The surface that the nanobody covers on its target, a DUF2922 domain-containing protein from Ligilactobacillus salivarius, is formed by a strand, a helix and the loops that follow them. It combines hydrophobic side chains with several charged ones. All structures here are computer models, and every effect on binding is predicted from them rather than measured.

The target sequence is: MADKKITKVAVLTFKSDISKNGKATVRIPDVRDNLQAQEVKEVMSEIVAKNFFGGNIEPTGLVGAKVVQTDTQVLEITAE

The starting nanobody is: EVQLVESGGGLVQAGGSLRLSCVASGIISSNSPMAWYRQPPGNERDWVATIILGGTLYADSVKGRFTVSRDNAKNTLYLQMNSLEPEDTATYYCWDYKNKIWGQGTLVTVSS

Modelled complex:
């Protein structure tokens, strides 16, 4: 039976005054299945309000969020 | 009022393993971000790992050796530490980003 791997990365984008393009992105690997937009927005708002990550981002507002899912199926083709 | 209590520290030989626990009093949301930090003797507190949105972030020095996880039913954050090195010797602290509270810490000593 072939192995199947599913991975999800949350990509959170914030407004940031310290970034050259005015935006900063946080990537969170291996996030939970079925993330809802509201729960992600609530976490992002707390990141802005309380500056969770300190001086590395300096977020001033929200831009957007996405979840990037990668489905990998390993095929067994070596036997002889 | 939320309090954090770490446990599971102790003396271990290099190459060994320990599992730390951080029990939160009260009800903490399953989505509340939490982290482990450590303070080596005579040094500043360093970030170790964070769990956020079910995902995990690790400092480069522990990546591949340490695993953070969470049991929401028990209100407990775990840190599984494998392949321990003497440089991992420190007091380990649990941190709740939302409430900005620390636990009192649990000492891990790794001998060669």
């Amino acid at each position: 039976m072939a192995d199947k791997k599913i991975t999800k990365v949350a990509v959170l984008t914030f407004k940031s005054d310290i970034s050259k393009n005015g935006k900063a992105t946080v990537r969170i690997p291996d996030v939970r299945d079925n993330l809802q937009a509201q729960e992600v927005k609530e976490v992002m708002s707390e990141i802005v309000a309380k500056n969770f990550f300190g001086g590395n981002i300096e977020p001033t507002g929200l831009v957007g969020a996405k979840v990037v899912q990668t489905d990998t199926q390993v095929l067994e083709i070596t036997a002889e | 009022e939320v309090q954090l209590v770490e446990s599971g520290g102790g003396l271990v030989q290099a190459g060994g393993s320990l599992r730390l626990s951080c029990v939160a009093s009260g009800i903490i949301s399953s989505n509340s971000p939490m982290a482990w930090y450590r303070q080596p003797p005579g040094n500043e507190r360093d970030w170790v790992a964070t769990i956020i949105l079910g995902g995990t972030l690790y400092a480069d020095s522990v990546k591949g050796r340490f695993t953070v996880s969470r049991d929401n039913a028990k209100n407990t954050l775990y840190l599984q530490m494998n392949s321990l090195e003497p440089e991992d010797t420190a007091t380990y602290y649990c941190w709740d980003y939302k409430n900005k509270i620390w636990g009192q810490g649990t000492l891990v000593t790794v001998s060669s």

At the outset, the binder's CDR2 loop places I52 against target I28 and V43, L53 against target L35 and V43, and L57 against target P29. Binder L53 and T56 form backbone hydrogen bonds with target R32 and P29, respectively. From CDR1 and CDR3, P33 and Y97 meet target F52, while K100 rests on target K50. Each step edits the baseline, meaning the best binder so far.

The verdict on the first step, I52P with L53Q and G54L, is greatly reduced predicted binding. The variant cannot be placed reliably on the target. It alters both CDR2 side chains that meet target V43 and enlarges a glycine, so the loss has several possible sources.

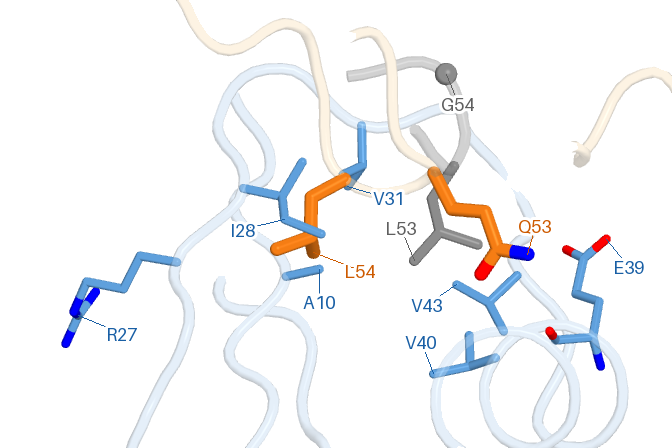
L53Q and G54L overlaid on the baseline pose near target I28, V31 and V43, with old side chains gray, new ones orange and target residues blue. Only one of the repeated predictions is pictured each time, with dashes for its possible hydrogen bonds; the text goes by what most predictions agree on, which may be fewer bonds.

The I52V, L53Y and Y97F variant is predicted to bind the target worse. These edits keep largely hydrophobic groups at positions facing target I28, L35, V43 and F52, but the modelled pose is uncertain and offers no contacts to explain the decline.

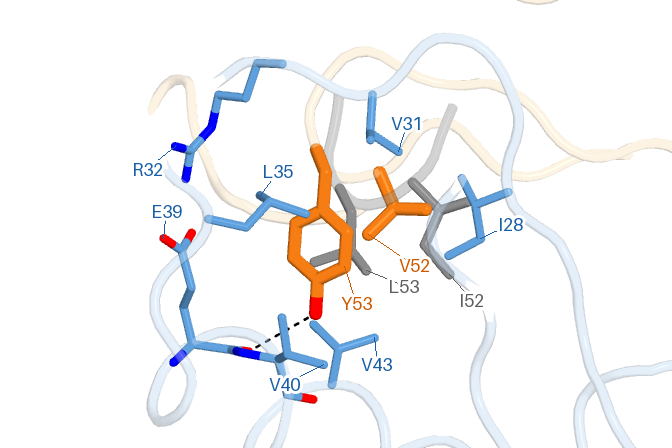
L53Y and I52V beside target I28, L35 and V43.

L53K on the binder sends predicted binding far below the baseline. No dependable pose emerges. Since the leucine lies against target L35 and V43, the likely cost is that of putting a charge in a nonpolar site.

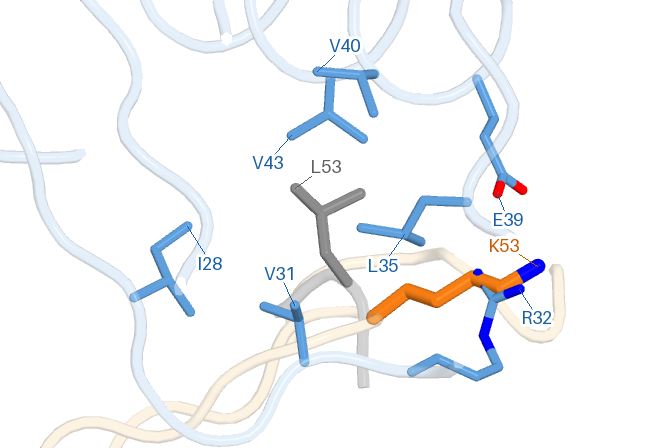
L53K overlaid on the baseline pose near target V31, L35 and V43.

The computed consequence of L53I, G54D and L57F is much weaker binding. Branching changes beside target L35, an acid appears near target D30, and a ring replaces the leucine on target P29. Without a settled pose, these effects cannot be separated.

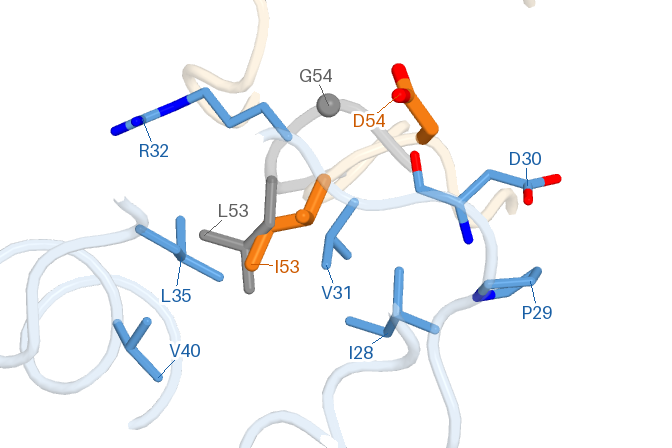
L53I and G54D beside target D30, R32 and L35.

For G54P alone, the verdict is sharply reduced predicted binding. The glycine only grazes target D30, V31 and R32, yet the variant has no reliable placement. The loop may need a backbone conformation that glycine adopts easily and proline cannot.

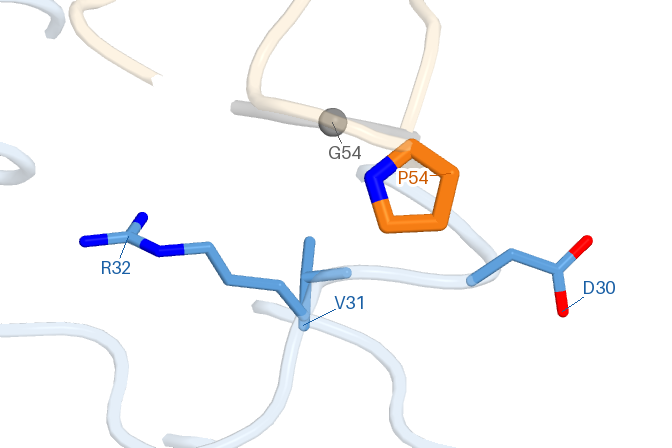
G54P beside target D30, V31 and R32.

The P33F variant is expected to bind about as well as the baseline. The ring keeps proline's contact with target F52 and reaches V43, E46 and I47 on the target helix, while binder L53 gains target V31. The added contact brings no evident benefit, and the edit is not retained.

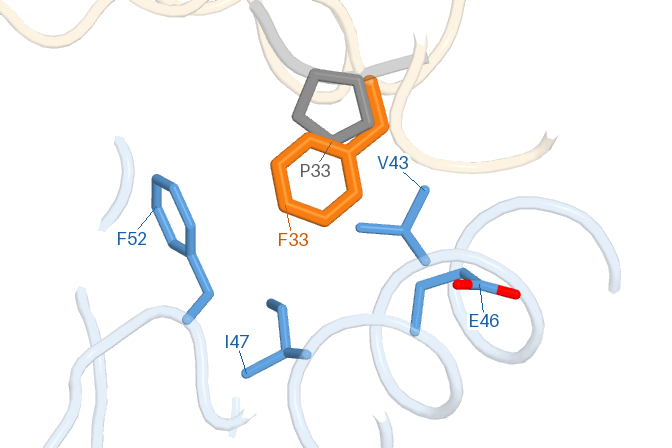
P33F beside target V43, E46, I47 and F52.

Y97D on the binder raises predicted binding above the baseline. Like the tyrosine, the aspartate touches target F52, although it sits near the like charge of target E46. The gain may arise elsewhere: binder K100 now forms a salt bridge with that glutamate, binder W47 meets target F53, and binder L57 meets target I28. Y97D is carried forward.

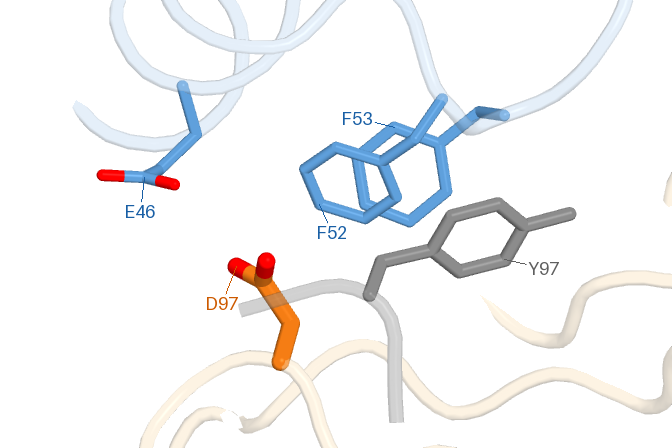
Y97D beside target E46, F52 and F53.

The predicted consequence of L53S, L57K and K100L is binding far weaker than in this new baseline. The pose becomes uncertain. Plausibly, the polar replacements forfeit leucine packing against target I28, V31, L35 and V43, while binder L100 cannot maintain the salt bridge to target E46.

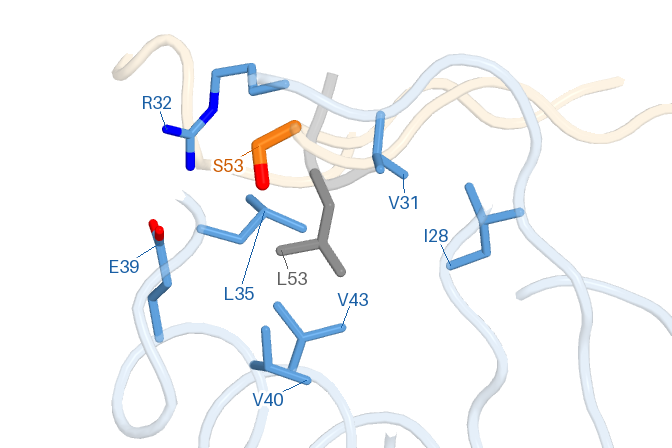
L53S overlaid on the baseline pose near target V31, L35 and V43.

The verdict on L53F, G55Y and K100Y is a large fall in predicted binding. No convincing complex forms in the model. One ring replaces a glycine that skims the target from I28 to V31, and another removes the charged partner of target E46, but no single edit can be blamed from this step.

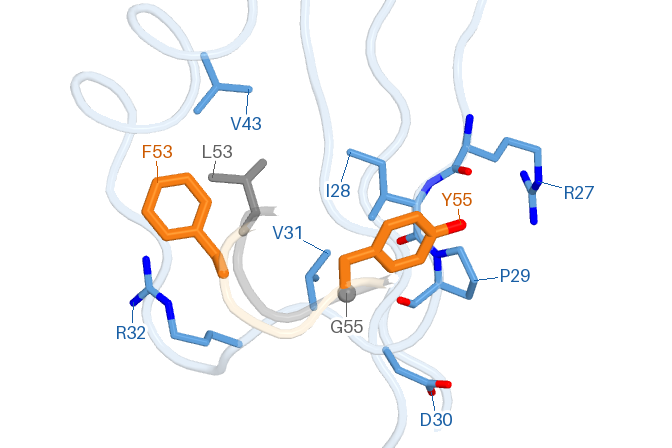
L53F and G55Y overlaid on the baseline pose near target I28, V31 and V43.

The T50I, L53N and T56D variant is predicted to bind far worse. Its placement is unresolved. Both threonines make only light contact in the baseline, so suspicion falls on the polar asparagine facing target V31, L35 and V43, although its effect is not isolated.

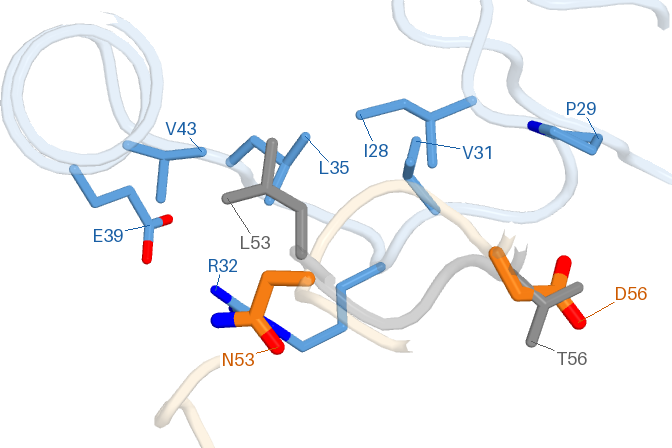
L53N and T56D overlaid on the baseline pose near target P29, L35 and V43.

G55Y alone on the binder takes predicted binding far below the baseline. Here too the pose is unreliable, so this edit could account for the earlier loss with L53F and K100Y. The glycine probably leaves little room for a side chain beside target P29 and D30, or permits a necessary turn.

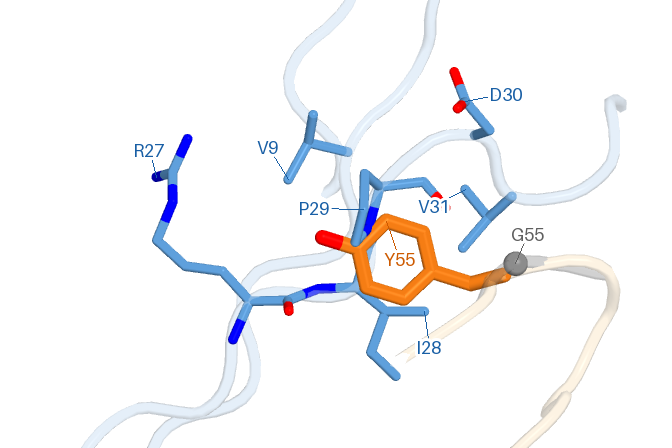
G55Y overlaid on the baseline pose near target I28, P29 and D30.

The consequence of T50I, L53Y and T56I is weakened binding in the model. Binder I50 now lies against target F52 and F53, while I56 remains peripheral. Binder Y53 keeps the leucine's contacts, adds target L12, I28 and V40, and hydrogen bonds to the V40 backbone. These richer contacts do not explain the decline.

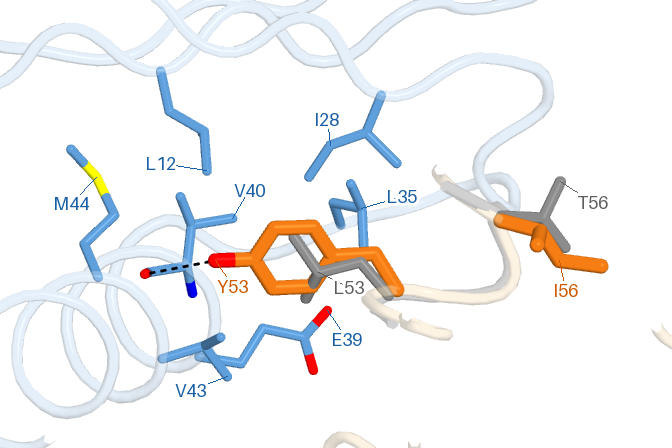
L53Y and T56I with target L12, I28, L35 and V40.

The verdict on I52E, G55K and D97F is much lower predicted binding. The variant finds no trustworthy pose. An acid replaces the isoleucine on target I28 and V43, a long side chain replaces glycine, and the aspartate beside target F52 is lost; each could contribute.

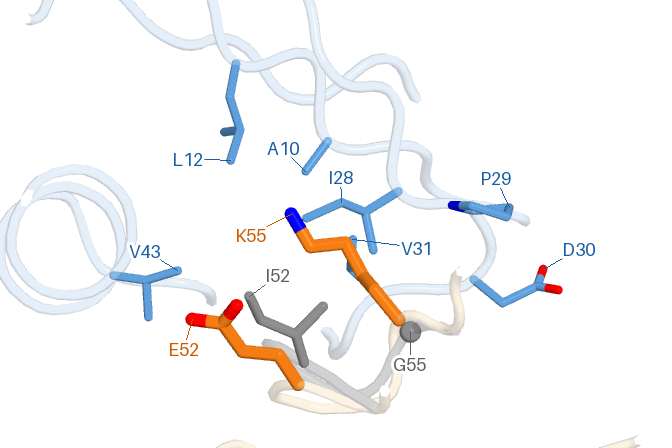
I52E and G55K overlaid on the baseline pose near target I28, D30 and V43.

The variant carrying only G55K is also predicted to bind far worse. It cannot be positioned with confidence, even though target D30 offers an opposite charge nearby. That lysine and tyrosine fare alike suggests a constraint of space or backbone geometry.

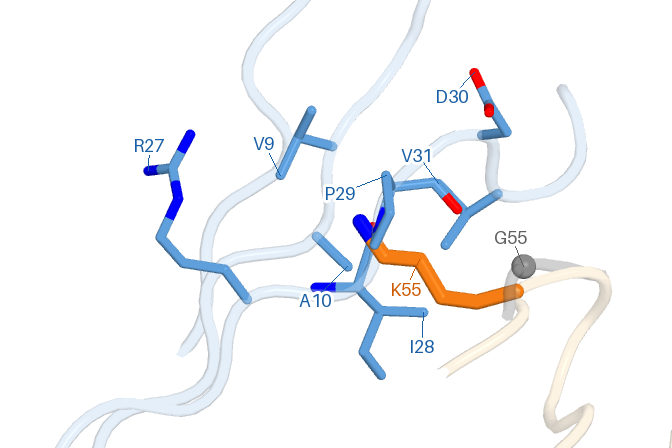
G55K overlaid on the baseline pose near target R27, P29 and D30.

I52F, G54H and L57F on the binder leave predicted binding far below the baseline. Two aliphatic residues touching target I28 become rings, as does the glycine near target V31. Crowding is a reasonable inference, though there is no reliable pose to confirm it.

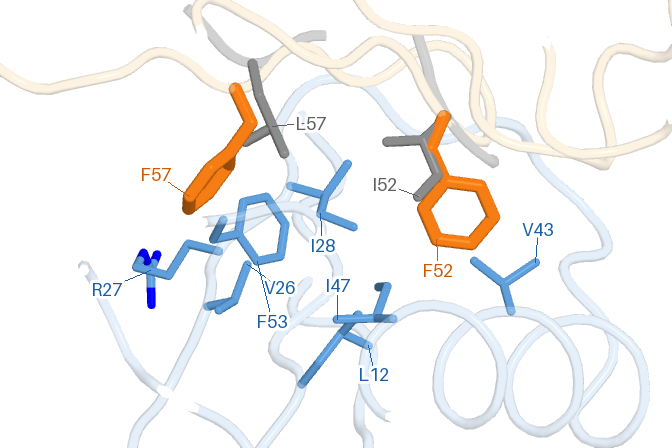
L57F and I52F beside target V26, I28, V43 and F53.

The predicted consequence of I52L, L53F and K100D is strengthened binding. Binder F53 keeps the leucine's packing and its backbone bond to target R32, and adds target I28 and V40. Binder L52 holds target I28 but gives up V43, which binder P33 now touches. With K100D, the salt bridge to target E46 disappears and the new aspartate only brushes target K50, but binder D97 gains a salt bridge and a backbone hydrogen bond to that lysine. Fuller packing and the new charge pairing may both help, and all three edits join the baseline.

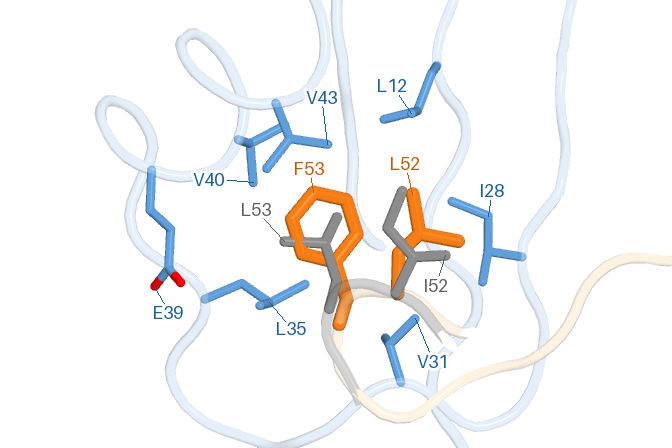
L53F and I52L beside target I28, V31, L35, V40 and V43.

The verdict on D97Y, which restores the original residue, is greatly reduced predicted binding. Tyrosine retains the contact with target F52 and the backbone hydrogen bond to target K50, but loses the salt bridge and the packing against target E46. The charge pair probably matters here, though it cannot be the whole explanation, since aspartate is favored even before that bridge forms.

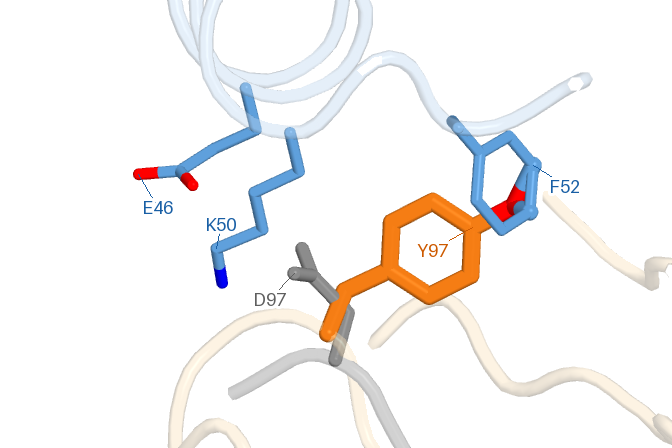
D97Y beside target E46, K50 and F52.

The F53D, L57I and D97V variant is predicted to bind far worse. It has no well-defined pose. A charge replaces the ring in the hydrophobic site, the side chain on target V26, I28 and F53 changes shape, and valine cannot pair with target K50. The first and last changes seem the likeliest causes.

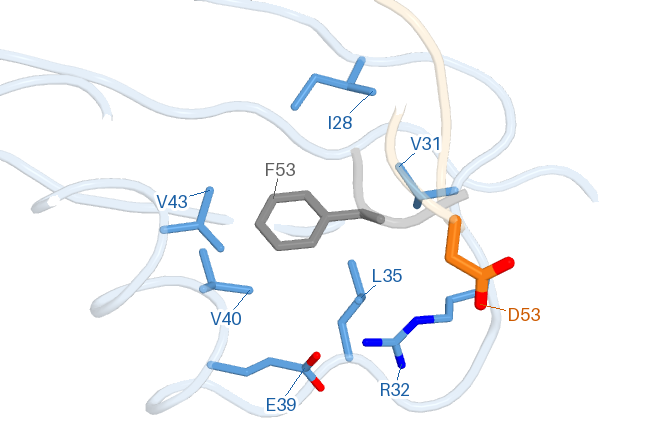
F53D overlaid on the baseline pose near target I28, L35, V40 and V43.

The best design overall therefore carries I52L, L53F, Y97D and K100D. Its interface is modelled with confidence, and it is predicted to bind far better than the starting nanobody.

Its sequence is: EVQLVESGGGLVQAGGSLRLSCVASGIISSNSPMAWYRQPPGNERDWVATILFGGTLYADSVKGRFTVSRDNAKNTLYLQMNSLEPEDTATYYCWDDKNDIWGQGTLVTVSS

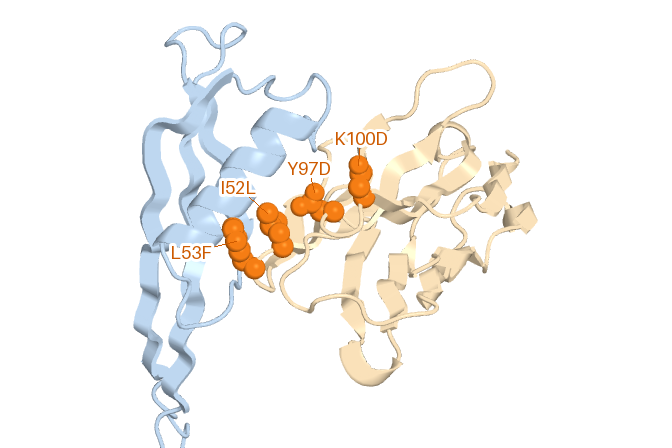
The final complex, with the target pale blue, the binder pale orange and side chains that differ from the start as orange spheres.

The predictions favor a hydrophobic CDR2 anchored at binder position 53, where phenylalanine lies among target I28, V31, L35, V40 and V43 and the backbone pairs with target R32. Leucines at binder positions 52 and 57 cover the target strand around I28. A second patch surrounds target F52 and F53: binder P33 and W95 lie against the former, binder Y37 hydrogen bonds to its backbone, and binder W47 meets the latter. Beside this patch, aspartate is preferred at binder position 97, within reach of target K50.

The same predictions argue against charged or small polar residues at binder position 53, and against replacing binder G54 or G55, however slight their contacts appear. They also give no support to adding bulk simply to touch more of the target, since neither P33F nor the combination of T50I, L53Y and T56I improves computed binding.